# Editing a helical minibinder against an ASCH domain protein

The target was an ASCH domain-containing protein from Bacillota: MRALSLRPDYAWEVLTGEKVFEYRTWPTKHRGDLLICATAKKIEGFISRHAIVVVEVTDCQKLSDGTYAWKLDNIRCIKPFPVKGQQRLFNVDDSLIEYPCEQDIIVIDGEEYVTDQFFDQYYEALVD

The starting binder had 63 residues: NEDERILAILNEIIETLREMHRELRERGRKSPEDKALFRILFRDLFRYSEYANKLEKRIARAQ

Backbone model:
Amino acid sequence: MRALSLRPDYAWEVLTGEKVFEYRTWPTKHRGDLLICATAKKIEGFISRHAIVVVEVTDCQKLSDGTYAWKLDNIRCIKPFPVKGQQRLFNVDDSLIEYPCEQDIIVIDGEEYVTDQFFDQYYEALVD
Amino acid sequence: NEDERILAILNEIIETLREMHRELRERGRKSPEDKALFRILFRDLFRYSEYANKLEKRIARAQ
């Protein structure tokens, strides 16, 4: 899977859906799944050195200042795993990516949510 | 409508939780109680943000 490293705080904002645009000085033609990884920078209260979440890159827009906004959508929790990030797009073996099992998911009003137990076990336990 | 009103309330809750999380993060050396509260805020921010994001998409699909 194509992957991108972000600061731990920004990677968390992608997980929560607060960050819907990733801003870069370089464009991408990549569309589809993107593995968001947190860098090695330790920021207290966030997860570092791990793959955090899978999203979908749906667009890449050139802005008036010459930078690029990458549209992120379709947020999917994973079981985070250790990863050494690289500076641009890089590849991570798909076999390392584990999604929540059926028992880790509840459905409310037709929407899927991970259980509190899943979040506590796989996300909260890794917070610095 | 009701979904839009719920979303506005969720966004207000999220903003409050984020401020509390940021203030606790900036406090420096944390007690065991501060660390426990910090983890609770992290989970609550995730849960409320997840619900708000999905509700926002539901509102968009209904238009």

The binder's second helix lay across a hydrophobic patch formed by target Trp12, Leu15, Cys77, Val114 and Phe119, and continued past target Tyr113. Acidic target residues, including Asp73, Glu111, Asp116, Asp120 and Glu124, bordered this surface. The first helix reached target Glu18 and Phe46. All structures were computed, and every effect described comes from a predicted assessment of the interface, not from measurement.

## Design 1: position 50

With valine in place of Glu50, the binder was predicted to bind less avidly. Valine kept the contact with target Tyr113 and added target Thr16, but the first helix lost its packing against target Glu18 and Phe46. A short, branched side chain may have seated the binder differently. The starting design remained the current lead.

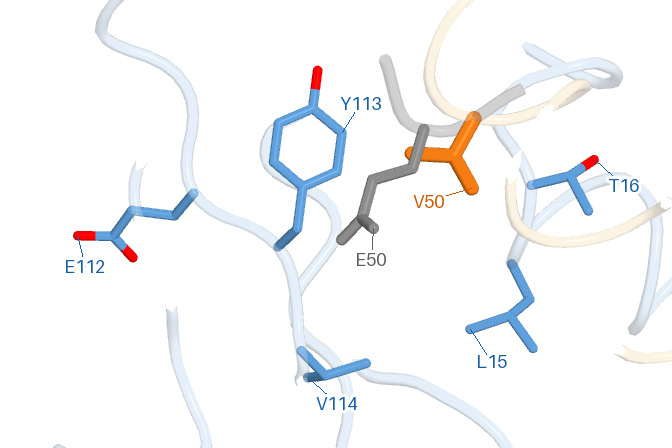
Valine (orange) in place of Glu50 (gray), with target residues including Thr16 and Tyr113 in blue. Dashes in these pictures mark polar contacts in a single prediction; only those that persist from model to model count as bonds in the text.

## Design 2: positions 38, 43 and 46

Methionine in place of Phe38, glutamine in place of Arg43 and isoleucine in place of Phe46 shifted predicted binding very unfavorably. The variant could not be placed reliably on the target. Binder Phe46 had covered target Leu15, Cys77, Val114 and Phe119, so losing its ring is a plausible cause, though that edit was not isolated.

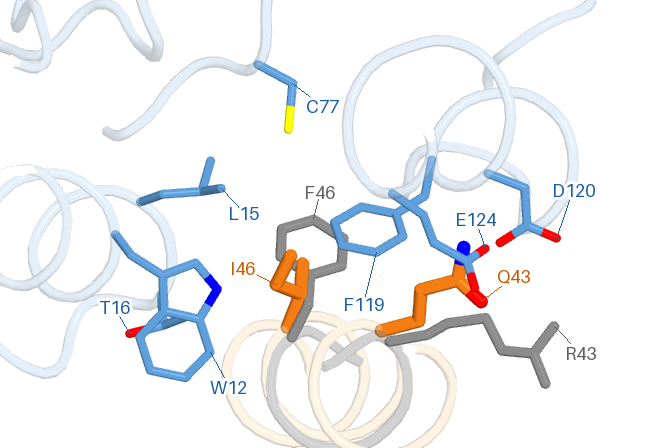
Isoleucine in place of Phe46 and glutamine in place of Arg43, laid onto the earlier pose near target Leu15, Phe119 and Asp120.

## Design 3: positions 38, 39 and 51

With methionine in place of Phe38, lysine in place of Arg39 and isoleucine in place of Tyr51, modelled binding was better than the current lead's. Lys39 added a salt bridge to target Glu124, Ile51 still rested on target Tyr113, and Met38 only grazed target Glu44 and Gly45. The new charge pair may have helped, but credit cannot be divided. All three edits were carried forward.

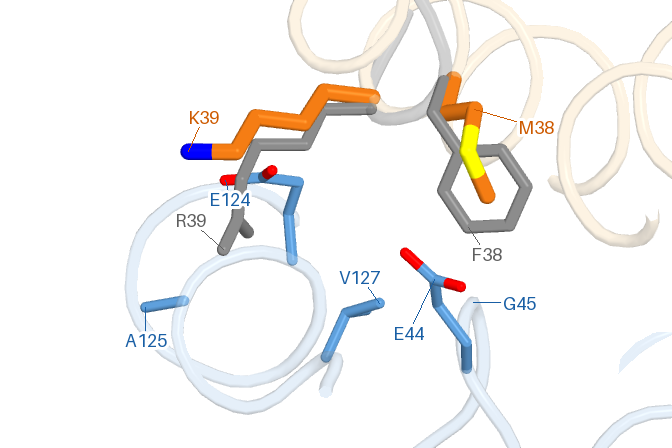
Methionine in place of Phe38 and lysine in place of Arg39, with target Glu44, Gly45 and Glu124.

## Design 4: positions 21, 39, 47 and 53

The complex bearing valine in place of His21, histidine in place of Lys39, methionine in place of Arg47 and phenylalanine in place of Asn53 was predicted to be far looser. No dependable binding arrangement emerged. The old residues had supplied salt bridges to target Glu124 and Asp116 and hydrogen bonds to the target backbone at Val114 and Thr16, perhaps too much to give up together.

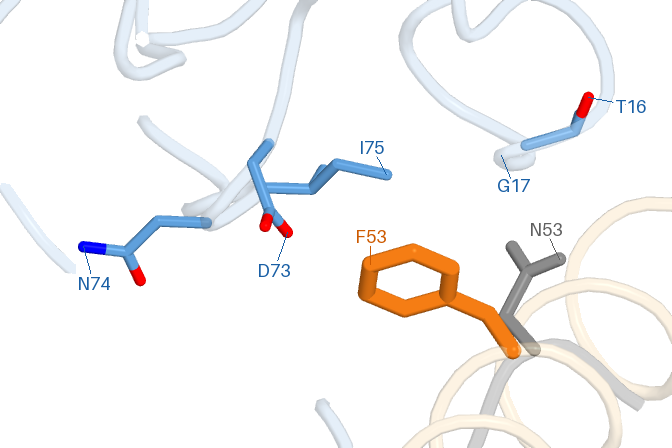
Phenylalanine in place of Asn53, near target Thr16, Gly17 and Ile75.

## Design 5: positions 53, 54 and 57

Relative to the current lead, a binder with leucine in place of Asn53, tyrosine in place of Lys54 and asparagine in place of Lys57 was expected to bind far worse. Tyr54 hydrogen-bonded to target Asp109, but the bonds to the target backbone at Thr16 and Glu112 disappeared, as did salt bridges to target Asp73 and Asp109. Removing both lysines may have suited this acidic edge poorly.

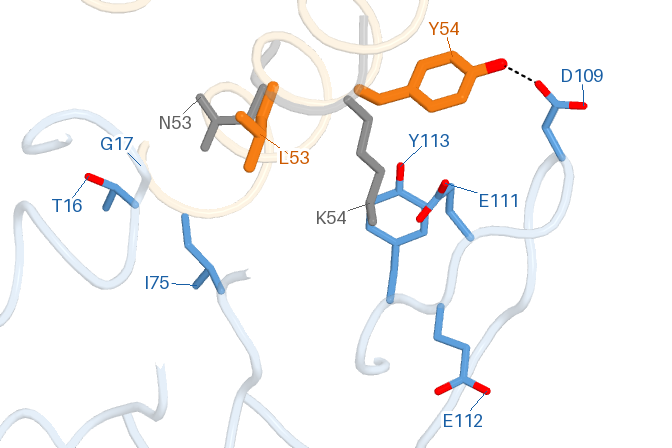
Tyrosine in place of Lys54 and leucine in place of Asn53, with target Ile75, Asp109 and Tyr113.

## Design 6: position 16

With glutamate in place of its own Thr16, the binder was predicted to bind less avidly. Neither side chain made lasting contact with the target from this first-helix position, so the contacts do not explain the loss.

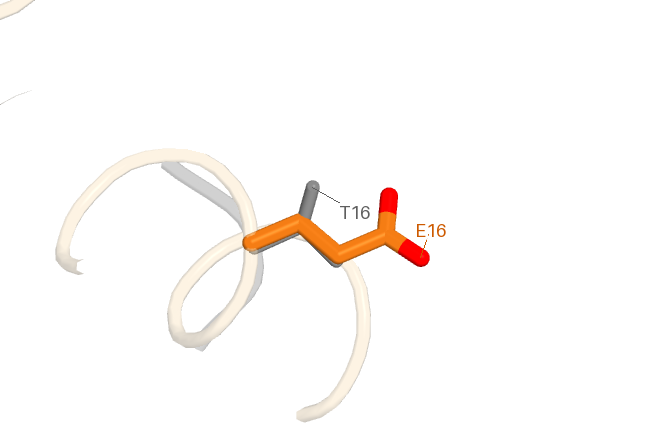
Glutamate in place of binder Thr16, with no target residue near enough to draw.

## Design 7: positions 18, 47, 50 and 51

Isoleucine in place of Arg18, lysine in place of Arg47, alanine in place of Glu50 and lysine in place of Ile51 sharply weakened computed binding. The binder's placement became uncertain, leaving its new contacts unknown. The arginines had paired with target Glu18 and Asp116, while the other two residues had leaned on target Tyr113, so several anchors were probably disturbed at once.

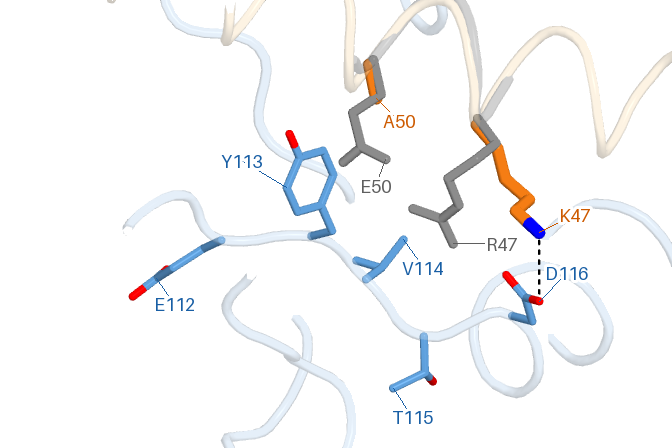
Lysine in place of Arg47 and alanine in place of Glu50, near target Tyr113, Val114 and Asp116.

## Design 8: positions 25, 53 and 54

With serine in place of Arg25, lysine in place of Asn53 and alanine in place of Lys54, predicted binding was worse than the current lead's. Ser25 traded packing against target Glu44 and Phe46 for a hydrogen bond to the Glu44 backbone. Ala54 only brushed target Glu111 and Tyr113 and lost the bond to the target's Glu112 backbone. Like design 5, this suggested that Lys54 mattered, without isolating it.

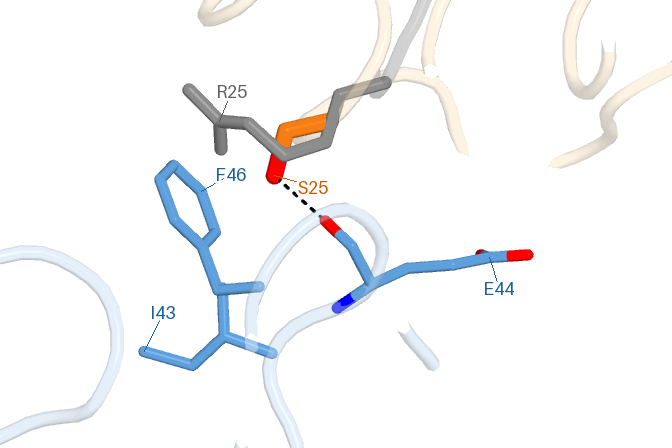
Serine in place of Arg25, beside target Ile43, Glu44 and Phe46.

## Design 9: positions 18, 39 and 46

The complex bearing phenylalanine in place of Arg18, histidine in place of Lys39 and tyrosine in place of binder Phe46 was modelled as far looser. Phe18 let go of target Glu18, and His39 offered target Glu124 a hydrogen bond instead of a salt bridge. Tyr46 kept most of the old packing but brought a hydroxyl to a hydrophobic patch. The lost charges, the hydroxyl or both could be responsible.

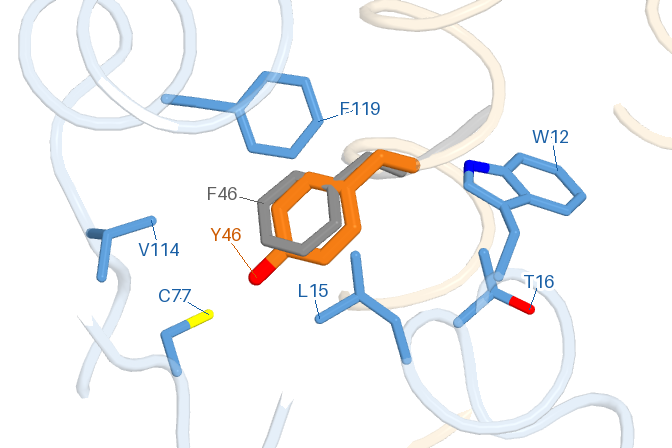
Tyrosine in place of binder Phe46, among target Leu15, Cys77, Val114 and Phe119.

## Design 10: positions 45, 47, 50 and 53

Relative to the current lead, a binder with isoleucine in place of Leu45, asparagine in place of Arg47, glutamine in place of Glu50 and leucine in place of Asn53 was expected to bind better. Asn47 held target Asp116 through a hydrogen bond, Gln50 stayed on target Tyr113, and Ile45 just reached target Trp12 and Thr16. Leu53 exchanged a backbone hydrogen bond for packing against target Gly17 and Ile75. The added nonpolar contact may have outweighed the lost salt bridges to target Asp116 and Asp109. All four edits were kept.

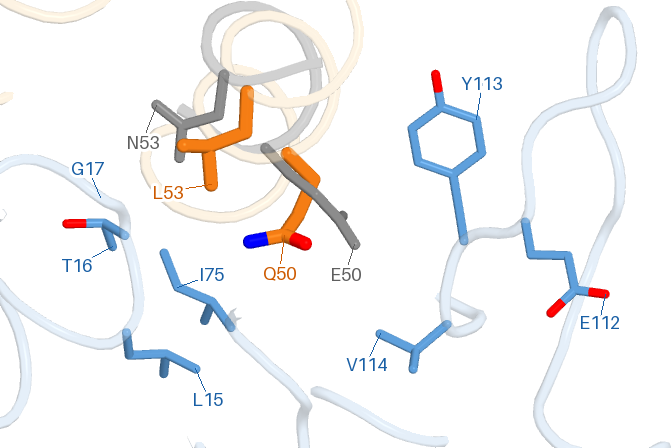
Leucine in place of Asn53 and glutamine in place of Glu50, with target Gly17, Ile75 and Tyr113.

## Design 11: position 42

With arginine in place of Phe42, the binder was predicted to bind more avidly. Arginine left target Phe119 but still lay against target Trp12 and Val127, reached target Gly45 and formed a salt bridge with target Glu124. Its aliphatic stem and charged tip apparently suited this boundary between hydrophobic and acidic surface. Binder Ser49 also gained a hydrogen bond to the target's Thr16 backbone. This design became the current lead.

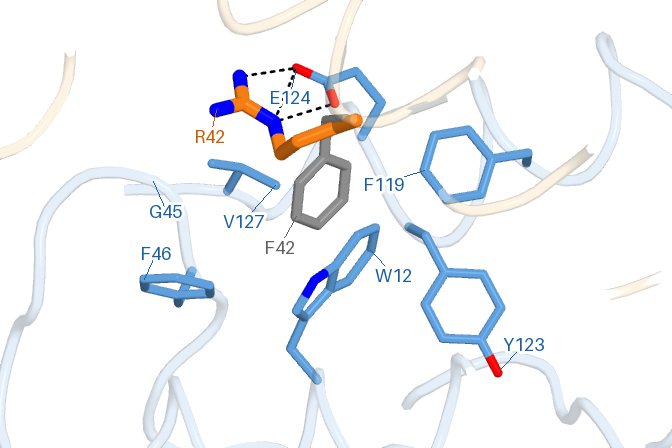
Arginine in place of Phe42, with target Trp12, Glu124 and Val127.

## Design 12: position 43

Glutamate in place of Arg43 left computed binding about where it was. Contact with target Phe119 survived, while the salt bridge to target Asp120 gave way to neighboring like charges. That bridge seemingly contributed little, or a new contact between binder Gln50 and target Val114 compensated. The current lead kept Arg43.

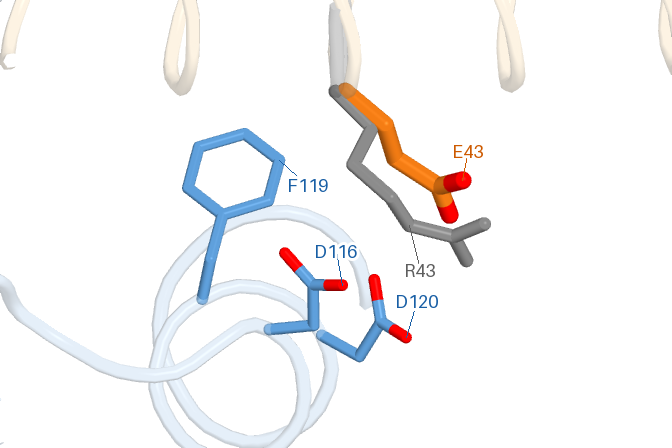
Glutamate in place of Arg43, near target Asp116, Phe119 and Asp120.

## Design 13: positions 18, 39, 50 and 57

With alanine in place of both Arg18 and Gln50, asparagine in place of Lys39 and tyrosine in place of Lys57, modelled binding was worse than the current lead's. Salt bridges to target Glu18 and Asp73 were lost, although Asn39 hydrogen-bonded to target Glu124. Ala50 still touched target Tyr113 but lacked glutamine's hydrogen bond to the target's Val114 backbone. These polar losses may have added up.

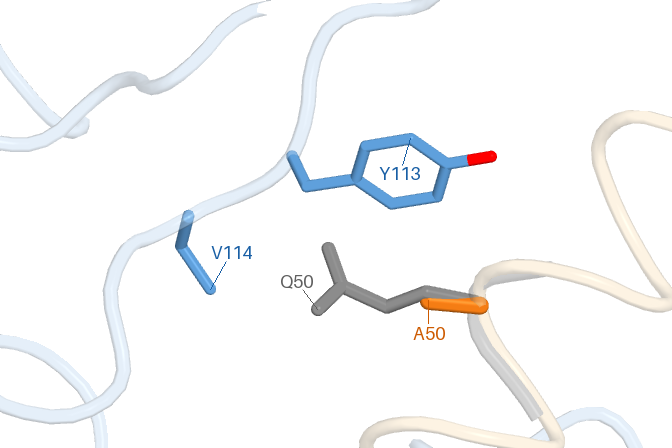
Alanine in place of Gln50, beside target Tyr113 and Val114.

## Design 14: position 57

The complex bearing histidine in place of Lys57 was predicted to be about as tight as the current lead's. Histidine lost the salt bridge to target Asp73 and found no stable partner. Peripheral charge pairs compete with water and often add little, which may explain the tolerance. Lys57 was retained.

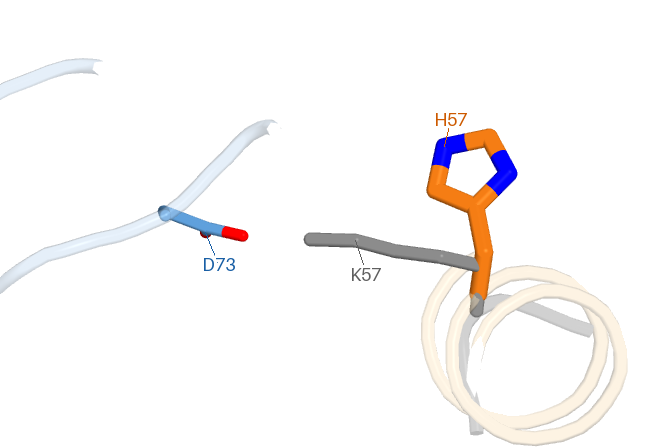
Histidine in place of Lys57, with target Asp73.

## Design 15: positions 21, 30 and 49

Relative to the current lead, a binder with tyrosine in place of His21, phenylalanine in place of Lys30 and lysine in place of Ser49 was expected to bind worse. Tyr21 gained a hydrogen bond to the target's Gly45 backbone, but Phe30, in the binder's loop, could not keep the salt bridge to target Glu44. Lys49 lay against target Thr16 and Gly17 without serine's hydrogen bond to the backbone. Either loss could have contributed.

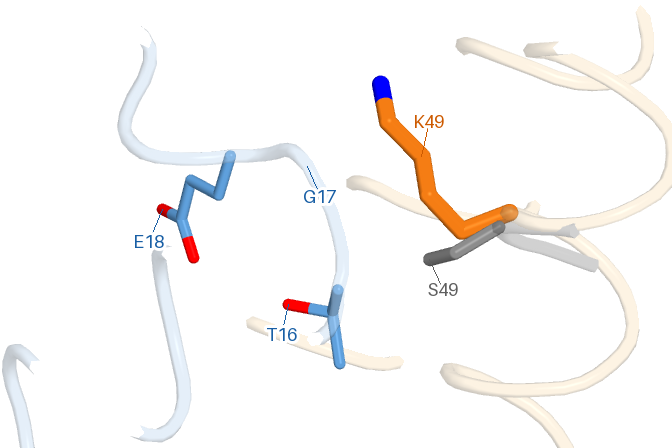
Lysine in place of Ser49, near target Thr16, Gly17 and Glu18.

## Design 16: position 42

With leucine in place of Arg42, the binder was predicted to bind less avidly. Leucine contacted target Trp12, Phe119 and Val127, much as phenylalanine had, but could not form the salt bridge to target Glu124. Both hydrophobic residues thus trailed arginine, suggesting that the charge mattered here.

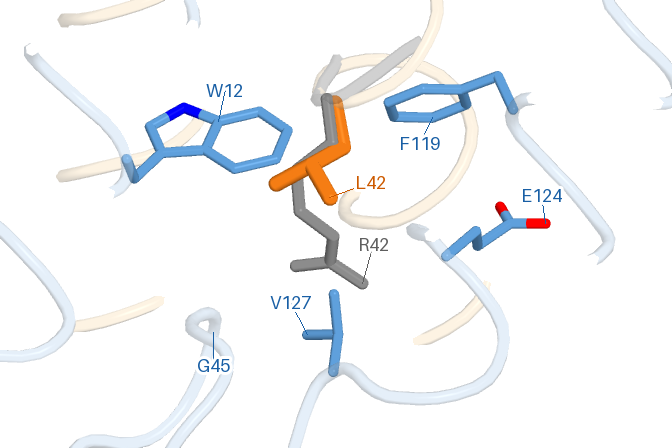
Leucine in place of Arg42, with target Trp12, Phe119, Glu124 and Val127.

## What this target wants from a binder

Design 11 was the best overall, with far better predicted binding than the start. It combined Arg42 with the edits of designs 3 and 10: NEDERILAILNEIIETLREMHRELRERGRKSPEDKALMKILRRDIFNYSQIALKLEKRIARAQ

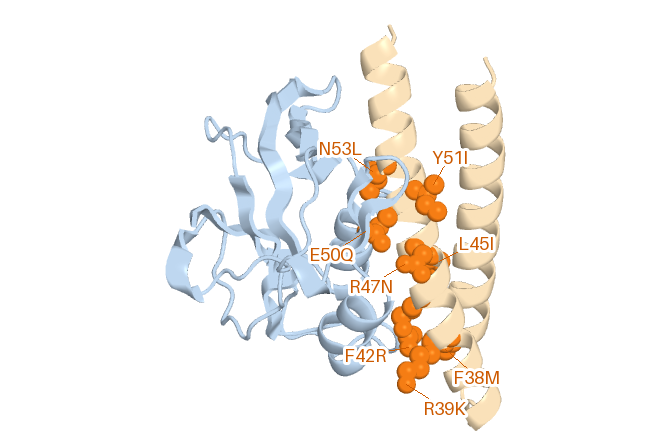
The final complex, with the target pale blue, the binder pale orange and side chains that differ from the start as orange spheres.

The predictions favor a helix that sets binder Phe46 on the target's hydrophobic patch, with arginine at position 42 spanning target Trp12 and Glu124. Arg42 was the only gain traced to a single edit. Grouped edits support asparagine at binder position 47 for target Asp116, nonpolar side chains at 45, 51 and 53, and Ser49, Gln50 and Lys54 for hydrogen bonds to the target backbone. They also favor keeping binder Arg18 and Lys39 beside target Glu18 and Glu124.

The predictions argue against valine at binder position 50, glutamate at 16 and a purely hydrophobic residue at 42. Every design that replaced binder Arg18, Phe46 or Lys54 also fared worse, though always with other edits present. Salt bridges were not equally valuable: those from binder positions 43 and 57 could each be removed with little predicted change in binding.